Scientist: How does an antibody grip a surface where lysines, arginines and acidic groups sit among leucines and tyrosines? That is the problem at this site on the HVO-2833 C-terminal domain-containing protein from Methanosarcina siciliae.

The target is: MLIWQRGPEFLFKAENLNTDFGSDLKNKIHPTAISVFPNYGLDVITDMNYYFFSKKSPCEEEFFIHTILIDPYSPIYNSYALALVPRLGSKKILKYAIYYDIEAHVRTLLEYLDKKETSSNFVLPWNEYQELLESLV

The starting Fv is: VH: QVQLVQSGAEVKKPGASVKVSCKASGYTFTDFNMHWVRQAPGQGLEWMGYISPNKGSAKYNEKFRGKATMTSDTSASTAYMELSSLRSDDTAVYYCARFVNGDDDEHYWGQGTTVTVSS VL: DIVMTQSPSTLSASVGDRVTITCKASQDKYNLVAWYQQKPGKAPKLLISDTTDLASGVPSRFSGSGSGTEFTLTISSLQPDDFATYFCQQLSSSSTTFGQGTKLEIK

Co-folded model of the target and the binder:
Amino acid sequence: MLIWQRGPEFLFKAENLNTDFGSDLKNKIHPTAISVFPNYGLDVITDMNYYFFSKKSPCEEEFFIHTILIDPYSPIYNSYALALVPRLGSKKILKYAIYYDIEAHVRTLLEYLDKKETSSNFVLPWNEYQELLESLV
Amino acid sequence: QVQLVQSGAEVKKPGASVKVSCKASGYTFTDFNMHWVRQAPGQGLEWMGYISPNKGSAKYNEKFRGKATMTSDTSASTAYMELSSLRSDDTAVYYCARFVNGDDDEHYWGQGTTVTVSS
Amino acid sequence: DIVMTQSPSTLSASVGDRVTITCKASQDKYNLVAWYQQKPGKAPKLLISDTTDLASGVPSRFSGSGSGTEFTLTISSLQPDDFATYFCQQLSSSSTTFGQGTKLEIK
Repeated sequence: MLIWQRGPEFLFKAENLNTDFGSDLKNKIHPTAISVFPNYGLDVITDMNYYFFSKKSPCEEEFFIHTILIDPYSPIYNSYALALVPRLGSKKILKYAIYYDIEAHVRTLLEYLDKKETSSNFVLPWNEYQELLESLV
Repeated sequence: QVQLVQSGAEVKKPGASVKVSCKASGYTFTDFNMHWVRQAPGQGLEWMGYISPNKGSAKYNEKFRGKATMTSDTSASTAYMELSSLRSDDTAVYYCARFVNGDDDEHYWGQGTTVTVSS
Repeated sequence: DIVMTQSPSTLSASVGDRVTITCKASQDKYNLVAWYQQKPGKAPKLLISDTTDLASGVPSRFSGSGSGTEFTLTISSLQPDDFATYFCQQLSSSSTTFGQGTKLEIK
């Protein structure tokens, strides 16, 4: 199922990767979003796998962005993405947010982490976010 | 190799209009906004706005709303900036530029187009 | 919305000096900052992107630092080719703004 696309790059989900791809396309399919969260010590339970089709493997900032793109208006997916932020080795989030055309959304989320409060309805109240974080470890 | 090539210098009289072009190559034109930046003689850089080729819409610095019109032709990979009702203080070099691009930390500038407005 | 206030306006220095140019952002909003060098008659040349990232082909004597509202460009040992005008830039998808510029002159 297609989630997002720009040119030759797209984000999609599947229960299993059972699509018959040619051998020259298989090296362009990369796990991303919440599917890579175990590598960061985060345990998100899902029956779906998330993939990014591109010549290049996504960087860790893109794992954050791709998680938001699953559903930018979901407090849960935005919270999953936020849980990844302190575990990222790189702080280059905003240039990817600009590339994916969600910079204002990402700035709202980053302000939420800083201020520990929000007027937006696509993030959890801070105390509920902290409870969610405890469930991911 | 990313390249931005602008149209040549223009000499105009007050009250006229000018349309500057910026032809892009070496990347997917619709993936990035094309910005316009002005520099009056001896002055700093002043952002005018951008055209989003993907959306077909422009965003303007408030100062230039109604003065500048920014468009693009995706089939020609070309951005345009038109200035109306020219005045002598519109005399400047006008640059097109492409900024931030995700993985690519490089910013690219056109060579600049000198617009001279004199009677 | 972010205003970049650059200082100093003019800086006189000698070859071999360490120089620092500062930009202050009007707000602490996770500012994405770049630095440029411009010589007369030329388009600006990118030196630093994303506050600290040295652009391709730029000598390592150039460095960027900062966070929050204060950002700096440092040239560790000034060379003759470095006498030029320098600009900071704040970038967002809604707008971009430039500092007023710093002219670096030979003393």

Colleague: It has to satisfy charges while covering nonpolar patches. All structures and outcomes here are computed rather than measured, so every binding effect is a prediction. Numbering is sequential along each chain, not by an antibody scheme.

Scientist: What does heavy-chain D31→Q/heavy-chain N54→D/light-chain N31→K do?

Colleague: Predicted binding is stronger, and this becomes the incumbent. In CDR-H1, D31 only grazes target R6 and Y99, whereas Q31 hydrogen-bonds to target E9, Y99 and, through its backbone, R6. A longer, neutral amide plausibly suits the acidic E9. Heavy-chain D54 rests against target R6 and bonds to G7's backbone, while light-chain K31 merely brushes target R107. Contacts also change elsewhere, and no swap can take sole credit.

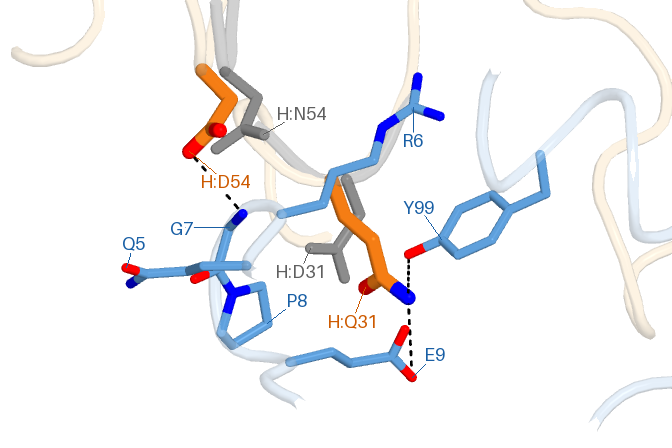
Heavy-chain D31→Q/N54→D near target R6, G7, E9 and Y99, with the old binder laid onto the new pose, old side chains gray, new ones orange and target residues blue. Throughout, dashed lines are the polar contacts of just the one model drawn; the text goes by what most predictions agree on, which may be fewer bonds.

Scientist: And heavy-chain T28→G?

Colleague: It scores below the incumbent. This CDR-H1 threonine leans on target P8, and glycine has no side chain to keep that contact.

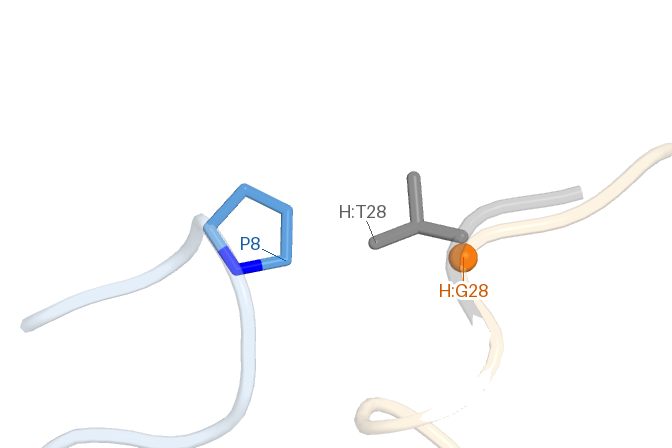
Heavy-chain T28→G beside target P8.

Scientist: What about heavy-chain G102→I, in CDR-H3?

Colleague: This mutant is expected to be a stronger binder and takes over. Glycine's backbone hydrogen bond to target K95 gives way to isoleucine packing against target Y96 and Y99. Covering those rings probably helps, as may heavy-chain D103 no longer sitting near the like-charged target E62.

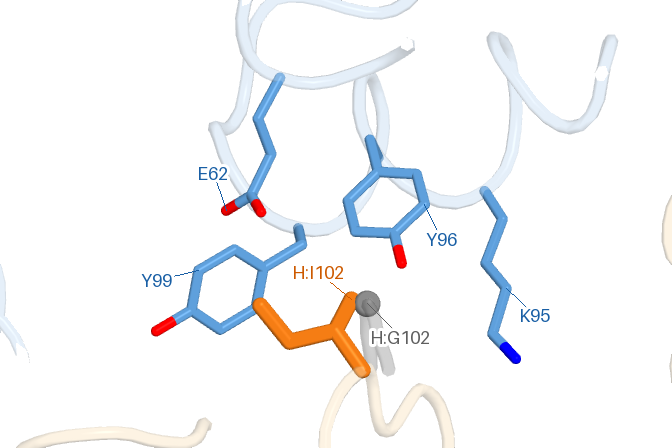
Heavy-chain G102→I with target E62, K95, Y96 and Y99.

Scientist: How does heavy-chain K55→Y/heavy-chain I102→F/light-chain K31→D fare?

Colleague: It scores far below the incumbent, with no reliable pose. Tyrosine cannot keep heavy-chain K55's salt bridge to target D101, and phenylalanine might crowd the tyrosines that isoleucine meets, but the blame cannot be apportioned.

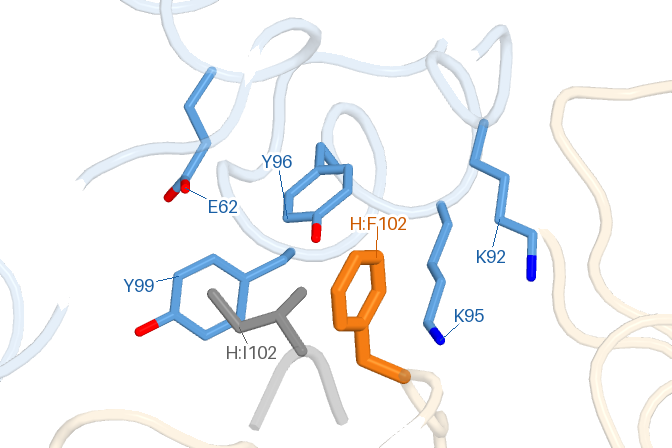
Heavy-chain I102→F laid onto the earlier pose, near target K95, Y96 and Y99.

Scientist: And heavy-chain F32→L, in CDR-H1?

Colleague: Predicted binding is much weaker. Both side chains touch target Y99, although light-chain D50 loses a salt bridge to target K95. An aromatic ring may fit the tyrosine or support the loop better, but the contacts hardly explain so large a drop.

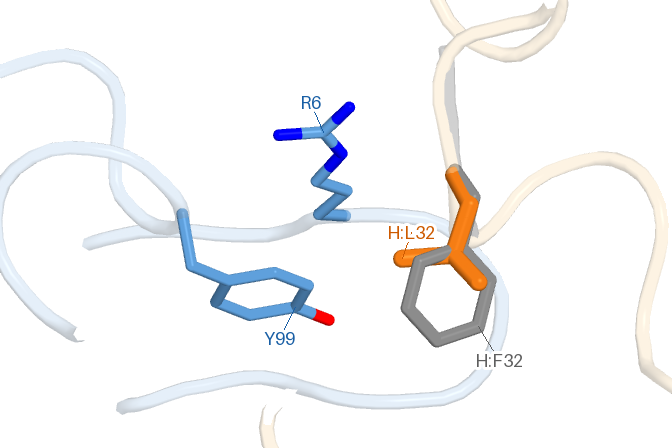
Heavy-chain F32→L with target R6 and Y99.

Scientist: What happens with heavy-chain D105→E?

Colleague: It scores about level, so the incumbent stays. The longer CDR-H3 acid forms a salt bridge with target K95, where the incumbent's aspartate has no stable contact. The cost of ordering and desolvating the pair may cancel the attraction.

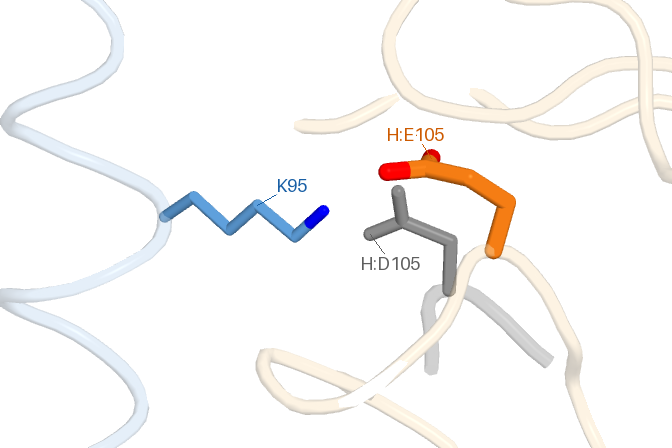
Heavy-chain D105→E beside target K95.

Scientist: And light-chain S92→L, in CDR-L3?

Colleague: Predicted binding is essentially unchanged, and the swap is dropped. Serine skims target I98 and E103, while leucine packs against E103. Nearby packing grows, but light-chain S93 trades a hydrogen bond to target E103 for one to its backbone and leaves target I98, so the changes may offset.

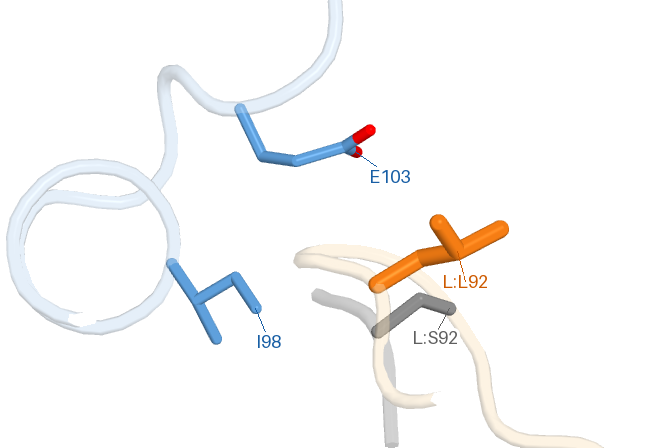
Light-chain S92→L with target I98 and E103.

Scientist: What about heavy-chain T30→S?

Colleague: It roughly ties with the incumbent, which stays. Either CDR-H1 residue only brushes the target around R6 and G7, so threonine's methyl seems to matter little.

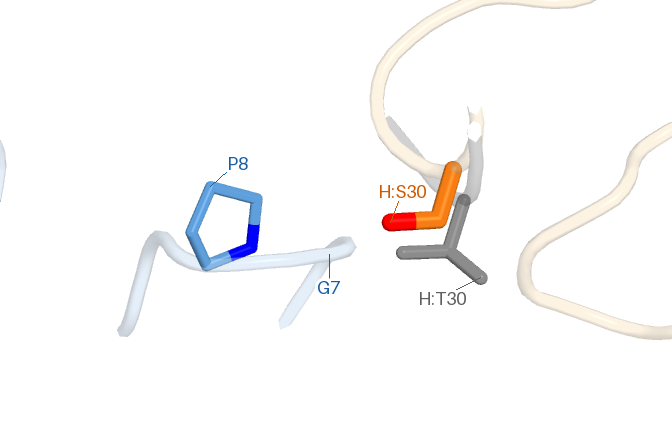
Heavy-chain T30→S near target G7 and P8.

Scientist: And heavy-chain D54→I/light-chain K29→V/light-chain D53→N?

Colleague: That mutant is expected to be a weaker binder. Heavy-chain I54 still meets target R6 but loses the hydrogen bond to G7's backbone. Light-chain N53 gives up the salt bridge to target K92, and light-chain V29 loses a faint contact with target R107. The pose shifts, adding CDR-L3 hydrogen bonds while breaking two from heavy-chain Q31. Any of these losses could contribute.

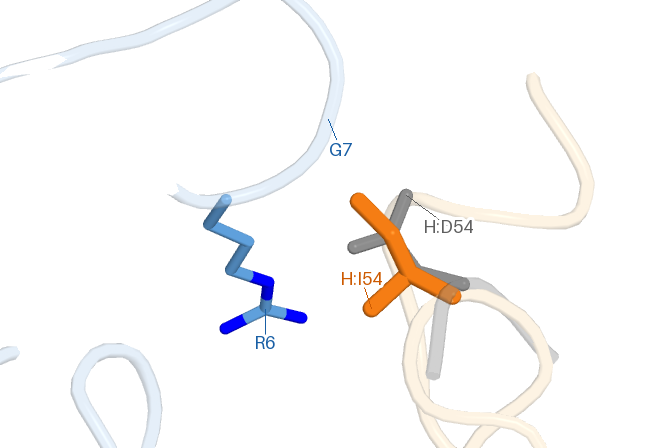
Heavy-chain D54→I near target R6 and G7, with the old binder laid onto the new pose.

Scientist: What does heavy-chain S52→N do?

Colleague: It scores above the incumbent and replaces it. This CDR-H2 serine has no lasting target contact, whereas asparagine hydrogen-bonds to target R6, as the backbone of heavy-chain T30 now does too. The amide's extra reach probably helps surround the arginine with polar partners.

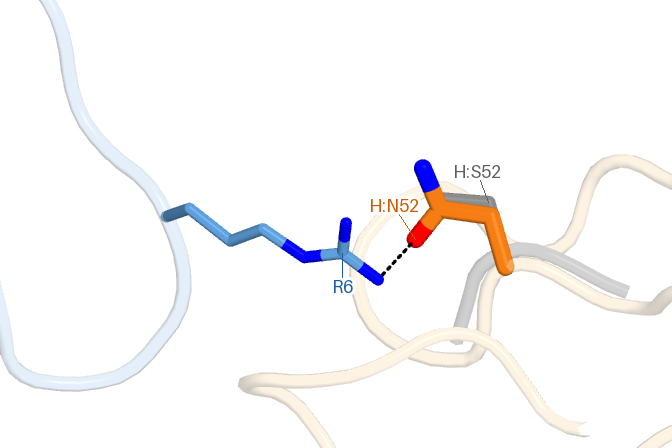
Heavy-chain S52→N beside target R6.

Scientist: How about heavy-chain T30→V/heavy-chain N33→F/light-chain D50→S?

Colleague: Predicted binding is far weaker, and the pose is too uncertain to read. Phenylalanine cannot supply heavy-chain N33's side-chain hydrogen bond to target R6, nor serine light-chain D50's salt bridge to target K92. Those are plausible causes, while valine could in principle keep threonine's backbone bond to target R6.

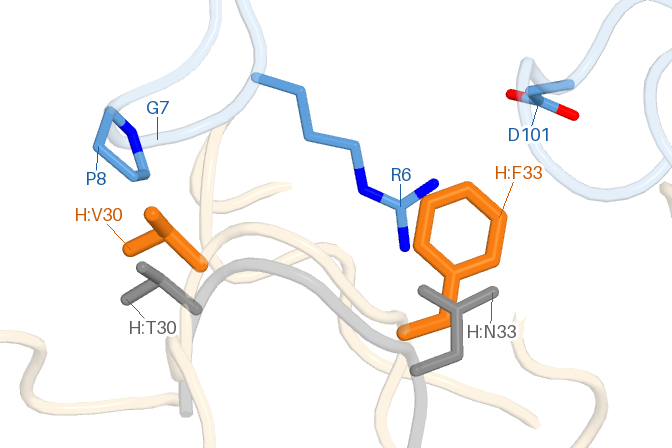
Heavy-chain T30→V/N33→F with target R6, G7, P8 and D101.

Scientist: And heavy-chain N33→Y alone?

Colleague: It scores below the incumbent. Tyrosine lies against target R6 instead of hydrogen-bonding to it, and heavy-chain T30 and Q31 lose their backbone bonds to that arginine. The ring's bulk seems to disturb its CDR-H1 neighbours.

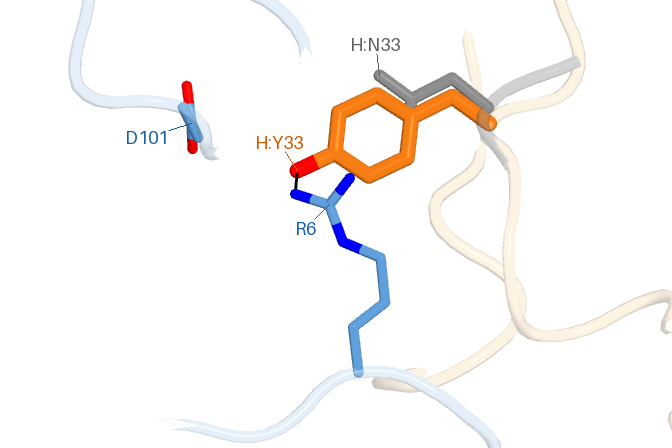
Heavy-chain N33→Y with target R6 and D101.

Scientist: What comes of heavy-chain I102→M/light-chain L32→W/light-chain S93→R?

Colleague: It is expected to be a much weaker binder, and no trustworthy pose emerges. In the incumbent, heavy-chain I102 and light-chain L32 together cover target L94, K95, Y96, I98 and Y99, while light-chain S93 hydrogen-bonds to target E103. Longer or bulkier replacements may not fit this helical surface, though no swap is isolated.

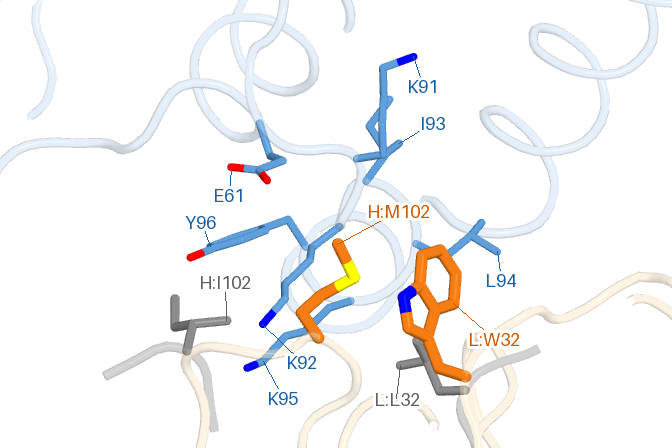
Heavy-chain I102→M/light-chain L32→W laid onto the earlier pose, near target L94, K95 and Y96.

Scientist: And heavy-chain V100→I/heavy-chain D103→E/light-chain Y30→L?

Colleague: Predicted binding is about the same, so the incumbent holds. Heavy-chain I100 reaches target Y99 as well as I98, and heavy-chain E103 adds a salt bridge to target K56. Light-chain L30 keeps target R107 and L110 but loses L94. Gains and losses may balance.

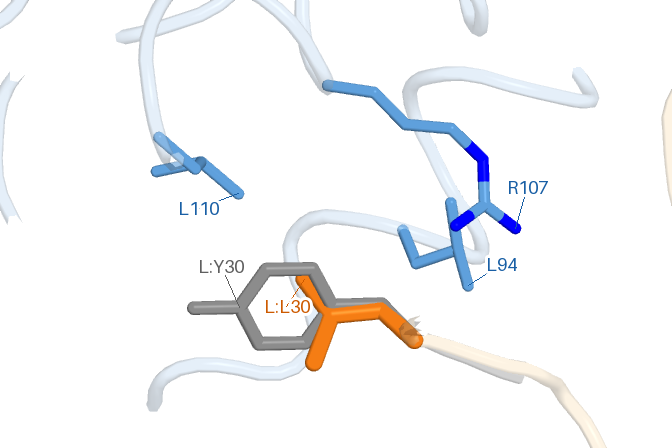
Light-chain Y30→L with target L94, R107 and L110.

Scientist: What about heavy-chain N101→D, in CDR-H3?

Colleague: Predicted binding is weaker. Asparagine only grazes target K95, and aspartate gains a backbone hydrogen bond to it but no salt bridge. Meanwhile heavy-chain V100 loses target I98 and light-chain L32 loses target L94. That nonpolar packing is probably worth more than the new bond.

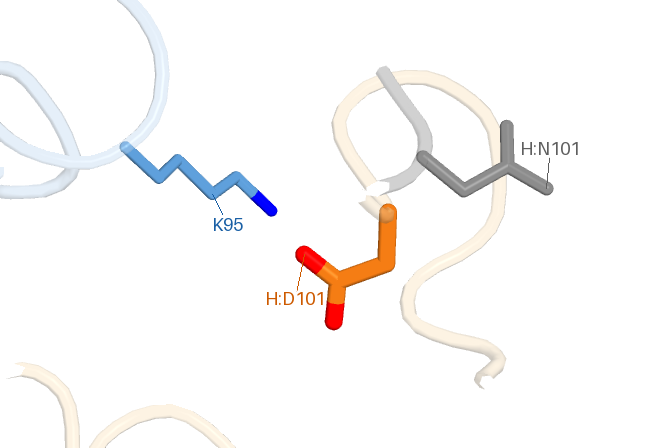
Heavy-chain N101→D beside target K95.

Scientist: And heavy-chain Q31→D?

Colleague: This reversion scores far below the incumbent, without a dependable pose. Glutamine links target R6, E9 and Y99, whereas aspartate is shorter and may repel E9. As a lone swap, it shows that the incumbent's predicted binding depends on this position.

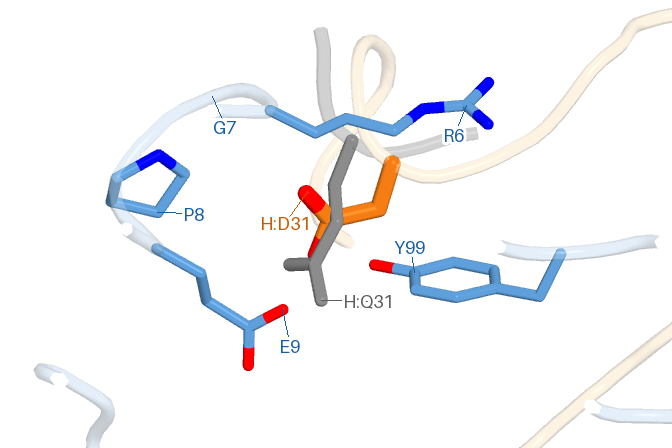
Heavy-chain Q31→D with target R6, P8, E9 and Y99.

Scientist: Which design is best overall?

Colleague: The one carrying heavy-chain D31→Q/S52→N/N54→D/G102→I and light-chain N31→K. It scores far above the start, and its predicted interface is moderately confident.

Its sequence is: VH: QVQLVQSGAEVKKPGASVKVSCKASGYTFTQFNMHWVRQAPGQGLEWMGYINPDKGSAKYNEKFRGKATMTSDTSASTAYMELSSLRSDDTAVYYCARFVNIDDDEHYWGQGTTVTVSS VL: DIVMTQSPSTLSASVGDRVTITCKASQDKYKLVAWYQQKPGKAPKLLISDTTDLASGVPSRFSGSGSGTEFTLTISSLQPDDFATYFCQQLSSSSTTFGQGTKLEIK

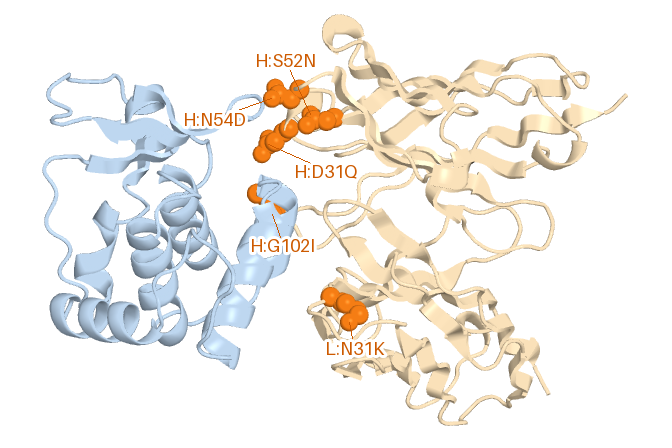
The whole final complex, target pale blue and binder pale orange, with side chains that differ from the start as orange spheres.

Scientist: So what does this target want from a binder?

Colleague: The predictions favor compact polar side chains around target R6, namely heavy-chain N33, N52 and D54, with heavy-chain Q31 reaching target E9 and Y99, and heavy-chain T28 against target P8. On the helical surface they favor fitted hydrophobic groups: aromatic heavy-chain F32 and branched I102, alongside heavy-chain V100 and light-chain Y30 and L32. The best model also pairs light-chain D50 and D53 with target K92, heavy-chain D105 with target K95, and light-chain S93 with target E103.

On the heavy chain, the predictions argue against aspartate at 31 or 101, aromatic bulk at 33, leucine at 32, and glycine at 28 or 102. Combinations that remove salt bridges or enlarge packed side chains also fare poorly, though the individual causes are unresolved. An extra contact does not by itself ensure stronger predicted binding, especially when it disturbs existing ones.